Engineer: The target is a lipoyl-binding domain-containing protein from Planctomycetota: MSQPHDVQTGEQHPAPPVRRARLVVPDLGLGSASLAISLWLVGEGERVAAGDRVVEIVAGAATIDLEAPLDGRLIAILRDEDDPVAPGEVLAEFEGAS

The starting design is a 69-residue minibinder: GIIIKVKIPEKIKDPKVLKLLGIKPAFKDIEIKGYRVWLRLNNPTKEEVDKILEYLRKKSDELEIEVIQ

The predicted pose of the binder on its target:
């Protein structure tokens, strides 16, 4: 049996452009506290919904919880657990779902 | 402990405000709404909490800040 069709029928809807956002270390006024990645709650390639908790950063006796910025997928982790980090440093990249 | 929840309750185009809370969109037309950052403090002093609140207020007047005890 051959493939019965090879093109769209009806209206043609090209896929919307892929949306991307990077998660960076926030600047919350924690002074000279040493910051480090404590735990990734989502792995590379996993789907996320906006507002899902994705990473914990420890800052001395404090913890910063960051959320997925969009519905989509975590496509790259750029800092590993236990890595020291600093405000503004890129942690991860997310790709939006259409 | 005390939790400081920092939220952007509306669509924000200003990349400086987004970056303050840890987001850098690849394109300026990406819509980010209602993004939140949670800061959990273990037994902080009132002075420590007040300093953080003053810092955040100074950085942007668009933030909604909630202190949860």
């Amino acid at each position: 049996m051959s493939q019965p069709h090879d093109v769209q029928t009806g209206e043609q809807h090209p896929a919307p452009p892929v949306r991307r956002a990077r998660l960076v270390v926030p600047d919350l006024g924690l002074g000279s506290a040493s910051l480090a990645i404590s735990l990734w709650l989502v792995g590379e390639g996993e789907r996320v919904a906006a507002g899902d908790r994705v990473v914990e950063i420890v800052a001395g006796a404090a913890t910063i919880d960051l959320e997925a910025p969009l519905d989509g997928r975590l496509i790259a982790i750029l800092r590993d657990e236990d890595d020291p980090v600093a405000p503004g440093e890129v942690l991860a990249e997310f790709e939006g779902a259409s | 402990g005390i939790i400081i929840k920092v939220k952007i309750p509306e669509k924000i185009k200003d990349p400086k405000v987004l970056k303050l809370l840890g987001i850098k969109p690849a394109f300026k037309d990406i819509e980010i709404k209602g993004y939140r950052v949670w800061l959990r403090l273990n037994n902080p002093t009132k002075e420590e909490v007040d300093k953080i609140l003053e810092y955040l207020r100074k950085k942007s007047d668009e933030l909604e800040i909630e202190v949860i005890q």

Where do they meet?

Analyst: Binder strand 2 pairs with the target strand around R20 to V24, and strand 3 with the stretch from A61 to E67. The binder's helices meet the target's D27 to L30 loop. All structures here are models, and every binding verdict is a prediction drawn from them, not a measurement.

Engineer: Binder L21, in helix 1, only grazes target P26, L28 and L66. Is it correct to expect L21H to outperform the starting design, our baseline?

Analyst: No, it is predicted to do far worse. H21 finds no stable contact. Binder Y35 picks up target L23, but the backbone hydrogen bond from binder L20 to target D27 disappears, as does Y35's bond to target E67. A polar ring probably suits these hydrophobic surroundings poorly.

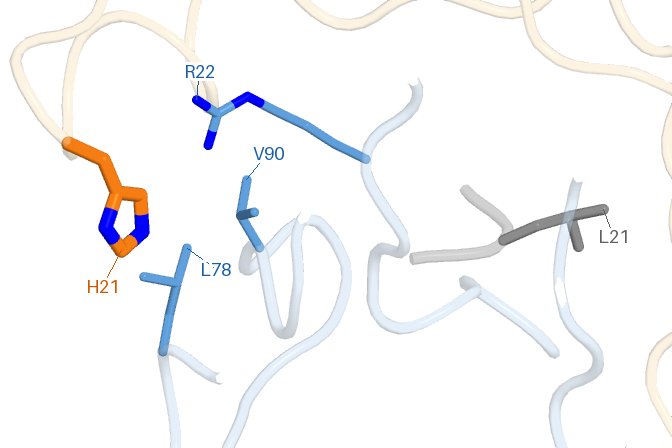
L21H near target R22, L78 and V90, with the old binder overlaid on the new pose, the old side chain gray, the new orange and target residues blue. Here and below, any dashes link polar atoms that lie close in one sampled model; the text goes by what most predictions agree on, which may be fewer bonds.

Engineer: Binder L56, in helix 2, rests against target L28. Does L56H make a weaker or stronger partner?

Analyst: Much weaker, by prediction. The variant has no reliable docked arrangement, so its contacts are unknown. Target L28 plausibly needs a nonpolar neighbor here.

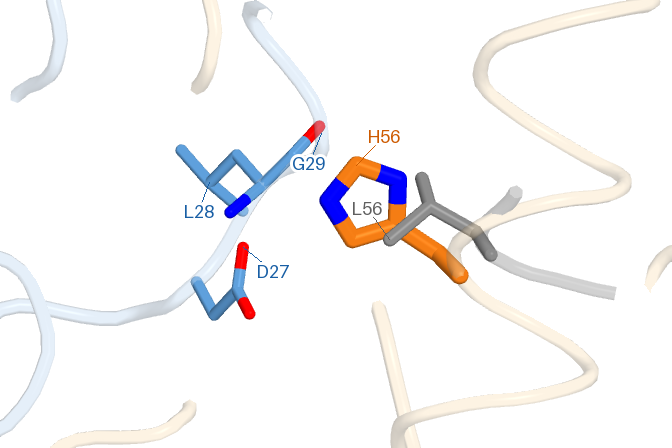
L56H with target D27, L28 and G29.

Engineer: Binder V6, in strand 1, has no consistent target contact. Is V6I expected to keep, gain or lose binding?

Analyst: It is likely to gain, and it becomes the baseline. I6 reaches target L28, so the extra carbon probably helps fill the space around that leucine.

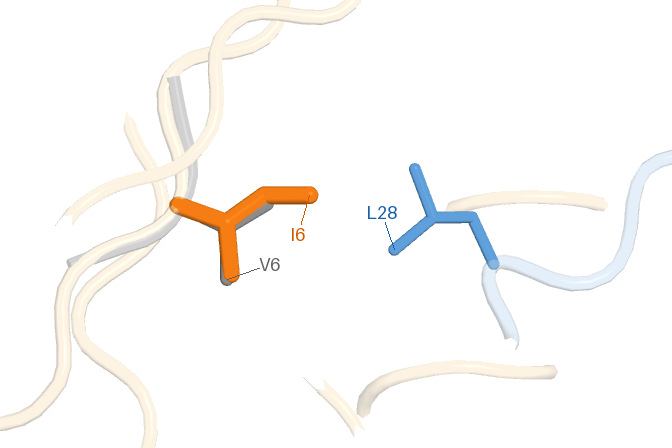
V6I with target L28.

Engineer: Binder K24, in strand 2, makes a backbone hydrogen bond with target R22, and their positive charges lie close. Evaluate the effect of K24V on affinity.

Analyst: Predicted affinity increases, and this mutation joins V6I in the baseline. The new valine keeps the backbone bond and touches the target's own V24. Relief of repulsion, added hydrophobic contact and valine's preference for strands may all contribute.

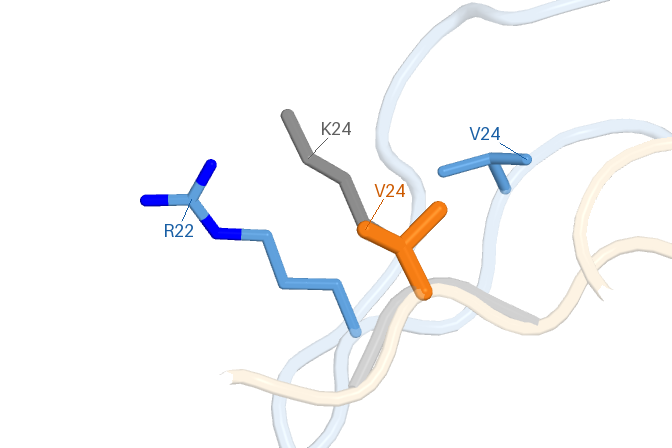
K24V with target R22 and V24.

Engineer: Binder I30, in a loop, lies against target R19. Would I30V be expected to beat the baseline?

Analyst: No, predicted performance is on par, so I30 stays. Valine merely brushes target R19, R20 and L70, which suggests that the closer contact is worth little.

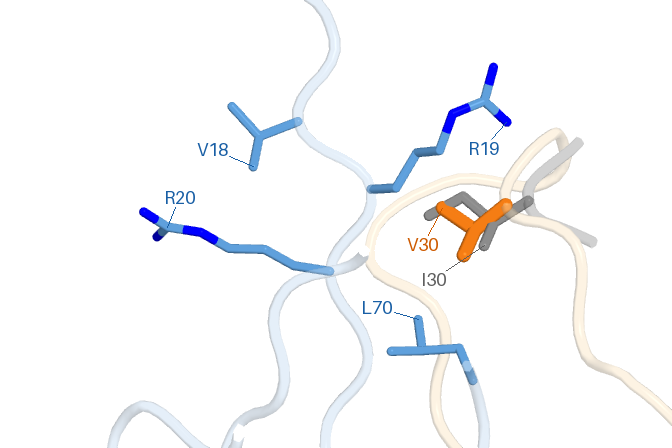
I30V with target V18, R19, R20 and L70.

Engineer: Binder K19, in helix 1, just skims target V24. Is K19Y a weaker or stronger partner?

Analyst: Neither, in the models, and it is not kept. The ring settles against target V24, and binder I6 meets target L28 more steadily, yet these contacts bring no clear benefit.

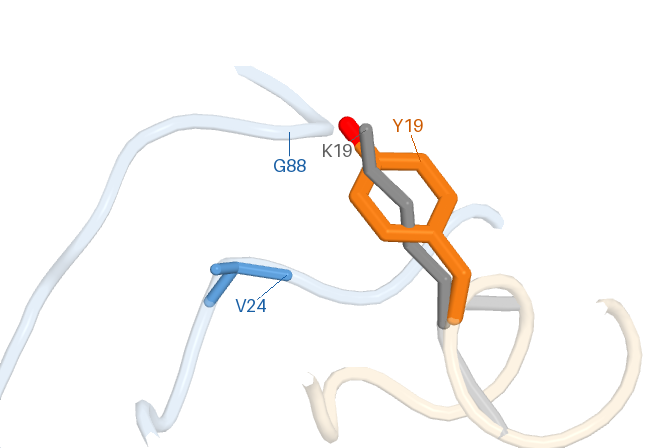
K19Y with target V24 and G88.

Engineer: Binder Y55, in helix 2, hydrogen-bonds to target D27 and covers D27 through G29. Should Y55H keep, gain or lose binding?

Analyst: It is expected to keep it, leaving the baseline unchanged. Histidine preserves those contacts and adds hydrogen bonds to the backbone of target D27 and G29, while binder L41 meets target A62. Either polar ring seems able to serve this loop.

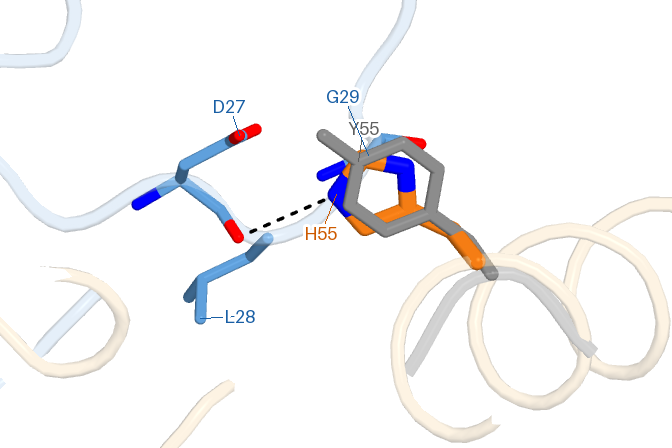
Y55H with target D27, L28 and G29.

Engineer: Binder E31, in a loop, makes only glancing contact with target R19. What does E31D do to affinity?

Analyst: Nothing discernible is predicted, so E31 remains. Aspartate retains the charge and the same faint contact, as might be expected at the interface's edge.

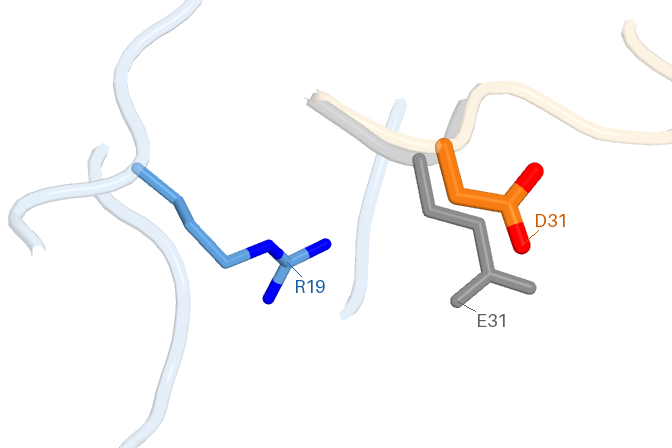
E31D with target R19.

Engineer: Back to binder I30, against target R19. Is it fair to expect I30Q to outperform the baseline?

Analyst: No, the prediction is level, and it is not adopted. Glutamine stays against R19 and hydrogen-bonds to the backbone of target R20. That bond may simply replace one with water.

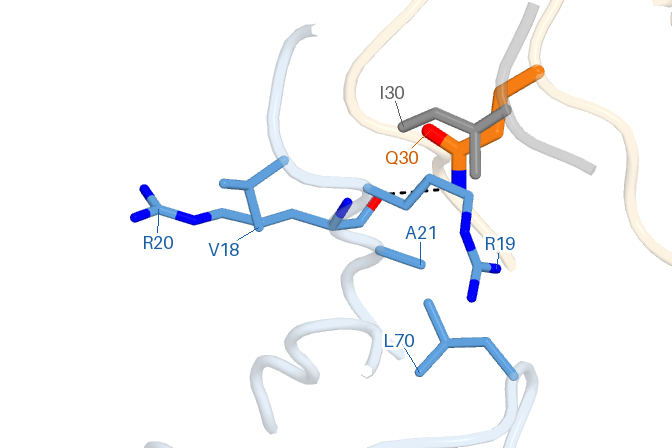
I30Q with target V18, R19, R20, A21 and L70.

Engineer: And I30L, at that same contact with target R19: weaker or stronger?

Analyst: Neither is predicted, so isoleucine stays. Leucine also leans on R19. With valine, glutamine and leucine all tolerated, this position appears undemanding.

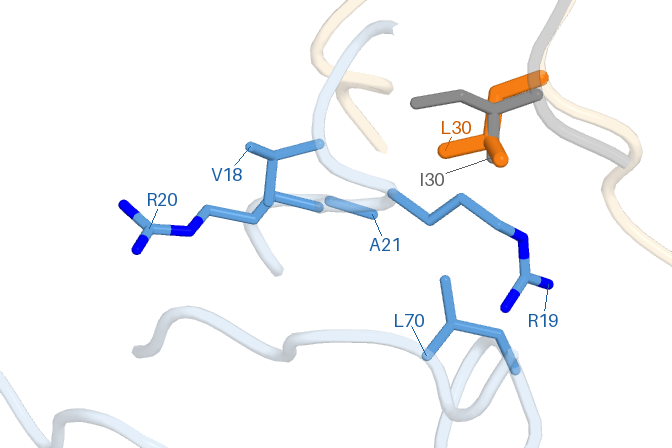
I30L with target V18, R19, R20, A21 and L70.

Engineer: Binder L21 still sits lightly beside target P26, L28 and L66. Is L21M expected to keep, gain or lose binding?

Analyst: It is likely to keep it, and the baseline holds. Methionine makes firmer contact with target L28. Set beside histidine, this suggests that nonpolar character matters more here than exact shape.

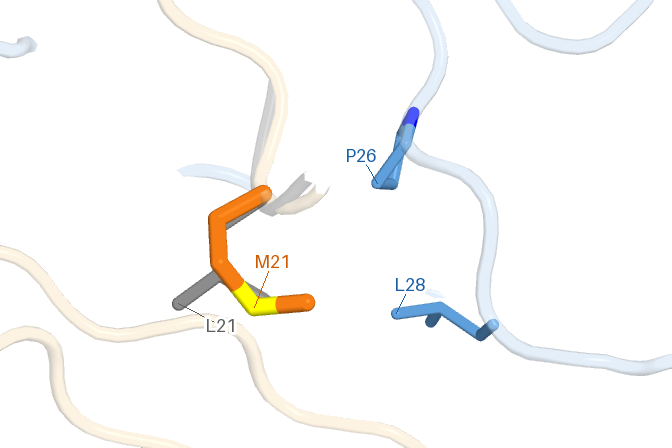
L21M with target P26 and L28.

Engineer: Binder R36, in strand 3, lies along target E67 and forms a salt bridge with it. Evaluate R36N.

Analyst: Predicted affinity is about the same, so R36 is retained. N36 hydrogen-bonds to E67 through both side chain and backbone, and binder W38 gains contact with target R53. These may compensate for the lost salt bridge.

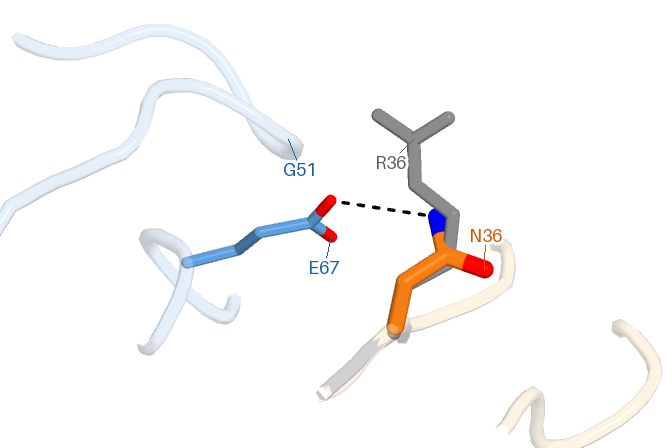
R36N with target G51 and E67.

Engineer: Binder F27, in a loop, rests on target P17. Is it correct to expect F27D to outperform the baseline?

Analyst: Yes, it is predicted to bind better, and it enters the baseline with V6I and K24V. The aspartate has no lasting target contact, though binder I6 sits more steadily on target L28. The local contacts do not explain the gain.

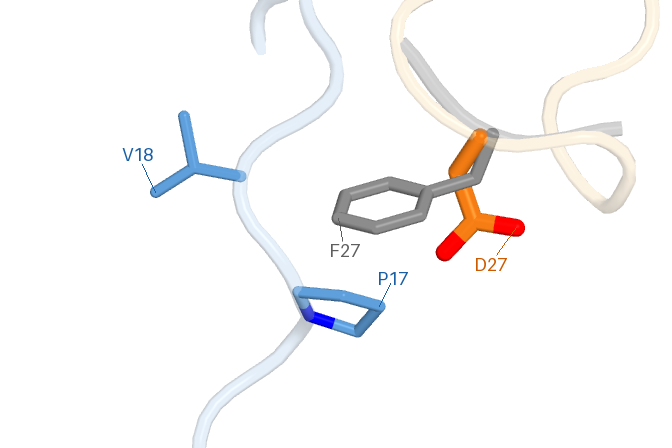
F27D with target P17 and V18.

Engineer: Binder Y35, in a loop, touches target E67 and P69 and hydrogen-bonds to the E67 backbone. Is Y35E a weaker or stronger partner?

Analyst: Far weaker, the prediction says, so Y35 stays. No trustworthy pose emerges. Glutamate removes the ring from P69 and would put a negative charge near E67, and either could be responsible.

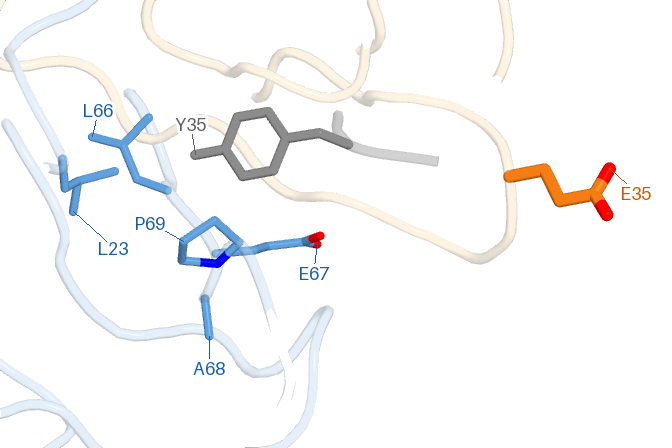
Y35E overlaid on the earlier design's pose, with target L23, L66, E67, A68 and P69.

Engineer: Binder G22, in the loop before strand 2, makes a backbone hydrogen bond with target V24. Should G22L keep, gain or lose binding?

Analyst: It is expected to lose a great deal and is dropped. That bond survives, but binder I6 leaves target L28, and binder N42 loses its backbone bond to target A61. Leucine may crowd the site or resist a turn that glycine allows, shifting the binder.

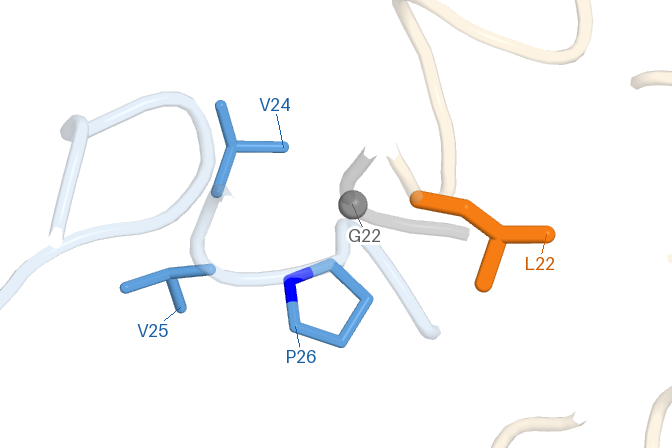
G22L with target V24, V25 and P26.

Engineer: Binder I52, in helix 2, contacts target L30. How does I52F affect affinity?

Analyst: Predicted affinity decreases, so I52 remains. The ring reaches both target L28 and L30, and binder W38 gains contact with target E67, but binder I6 and L39 lose L28. The larger side chain seems to displace useful neighbors.

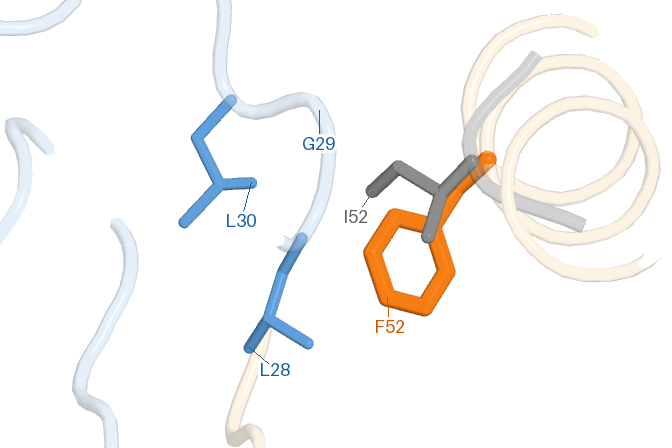
I52F with target L28, G29 and L30.

Engineer: Binder Y55 still spans target D27 to G29, with its hydrogen bond to D27. Would Y55L be expected to beat the baseline?

Analyst: No, it is predicted to underperform and is set aside. Leucine scarcely reaches target G29 and cannot make the bond. Binder L39 loses target L28 and binder N42 loosens from target A61, although binder W38 gains target R53 and E67. Since histidine is tolerated, this position probably needs a ring that can hydrogen-bond.

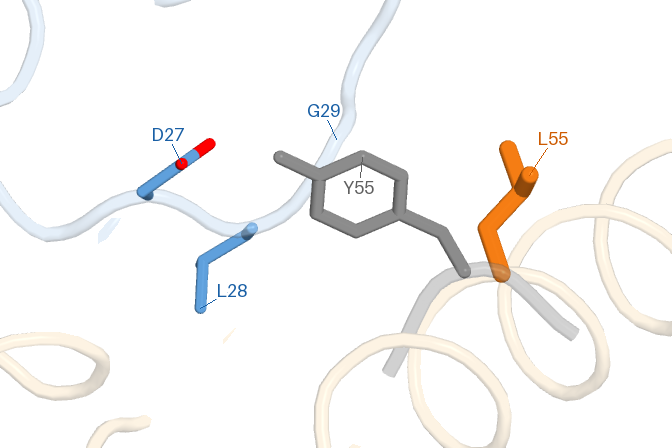
Y55L with target D27, L28 and G29.

Engineer: Binder L39, in strand 3, nestles against target L28 and L30. Is L39I weaker or stronger?

Analyst: Neither, by prediction, so L39 stays. Isoleucine holds both leucines. Binder I6 loses target L28 and binder N42 loses target A61, at no clear cost, so those losses alone may not explain the declines with other variants.

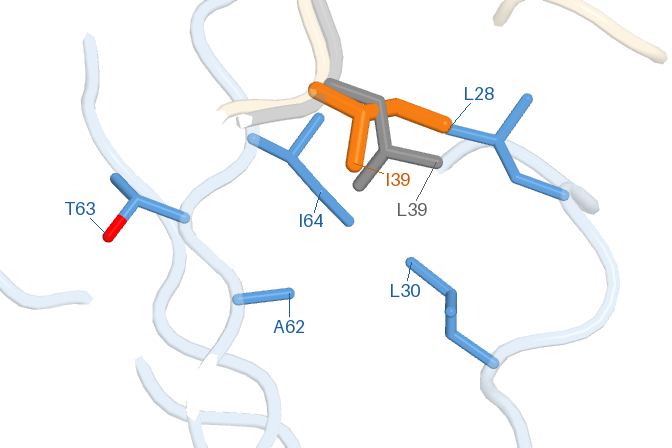
L39I with target L28, L30, A62, T63 and I64.

Engineer: Which design comes out best overall?

Analyst: The one carrying V6I, K24V and F27D. It is predicted to bind far better than the start, with a confidently modeled interface: GIIIKIKIPEKIKDPKVLKLLGIVPADKDIEIKGYRVWLRLNNPTKEEVDKILEYLRKKSDELEIEVIQ

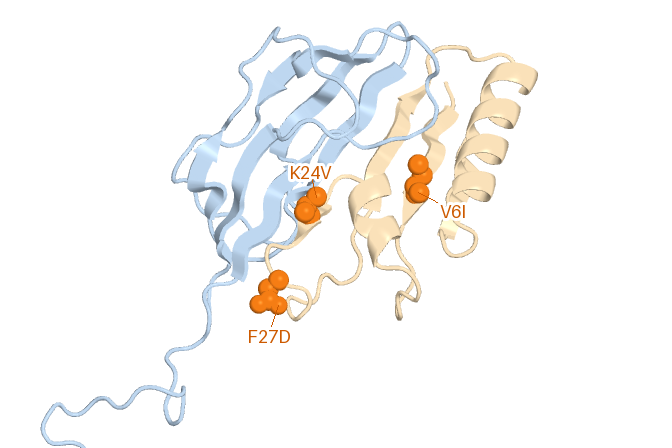
The final complex, with the target pale blue, the binder pale orange and side chains that differ from the start as orange spheres.

Engineer: What does this target want from a binder?

Analyst: The predictions favor backbone pairing along both target stretches: binder G22, V24 and A26 with target V24, R22 and R20, and binder W38, R40 and N42 with target D65, T63 and A61. Around target L28 and L30, they favor aliphatic side chains at binder positions 6, 39, 52 and 56, with leucine or methionine at 21.

They also favor a hydrogen-bonding ring at binder 55 for target D27, tyrosine at 35 by target E67 and P69, and glycine at 22. Valine is preferred to lysine at 24, beside target R22, and aspartate to phenylalanine at 27, for unclear reasons. Binder positions 19, 30, 31 and 36 tolerate the substitutions tried. Salt bridges from binder R40 to target E56 and D65, and from binder K59 to target D27, appear in the final model but are untested.

The predictions argue against histidine at binder 21 or 56, glutamate at 35, leucine at 55, and extra bulk at 22 or 52.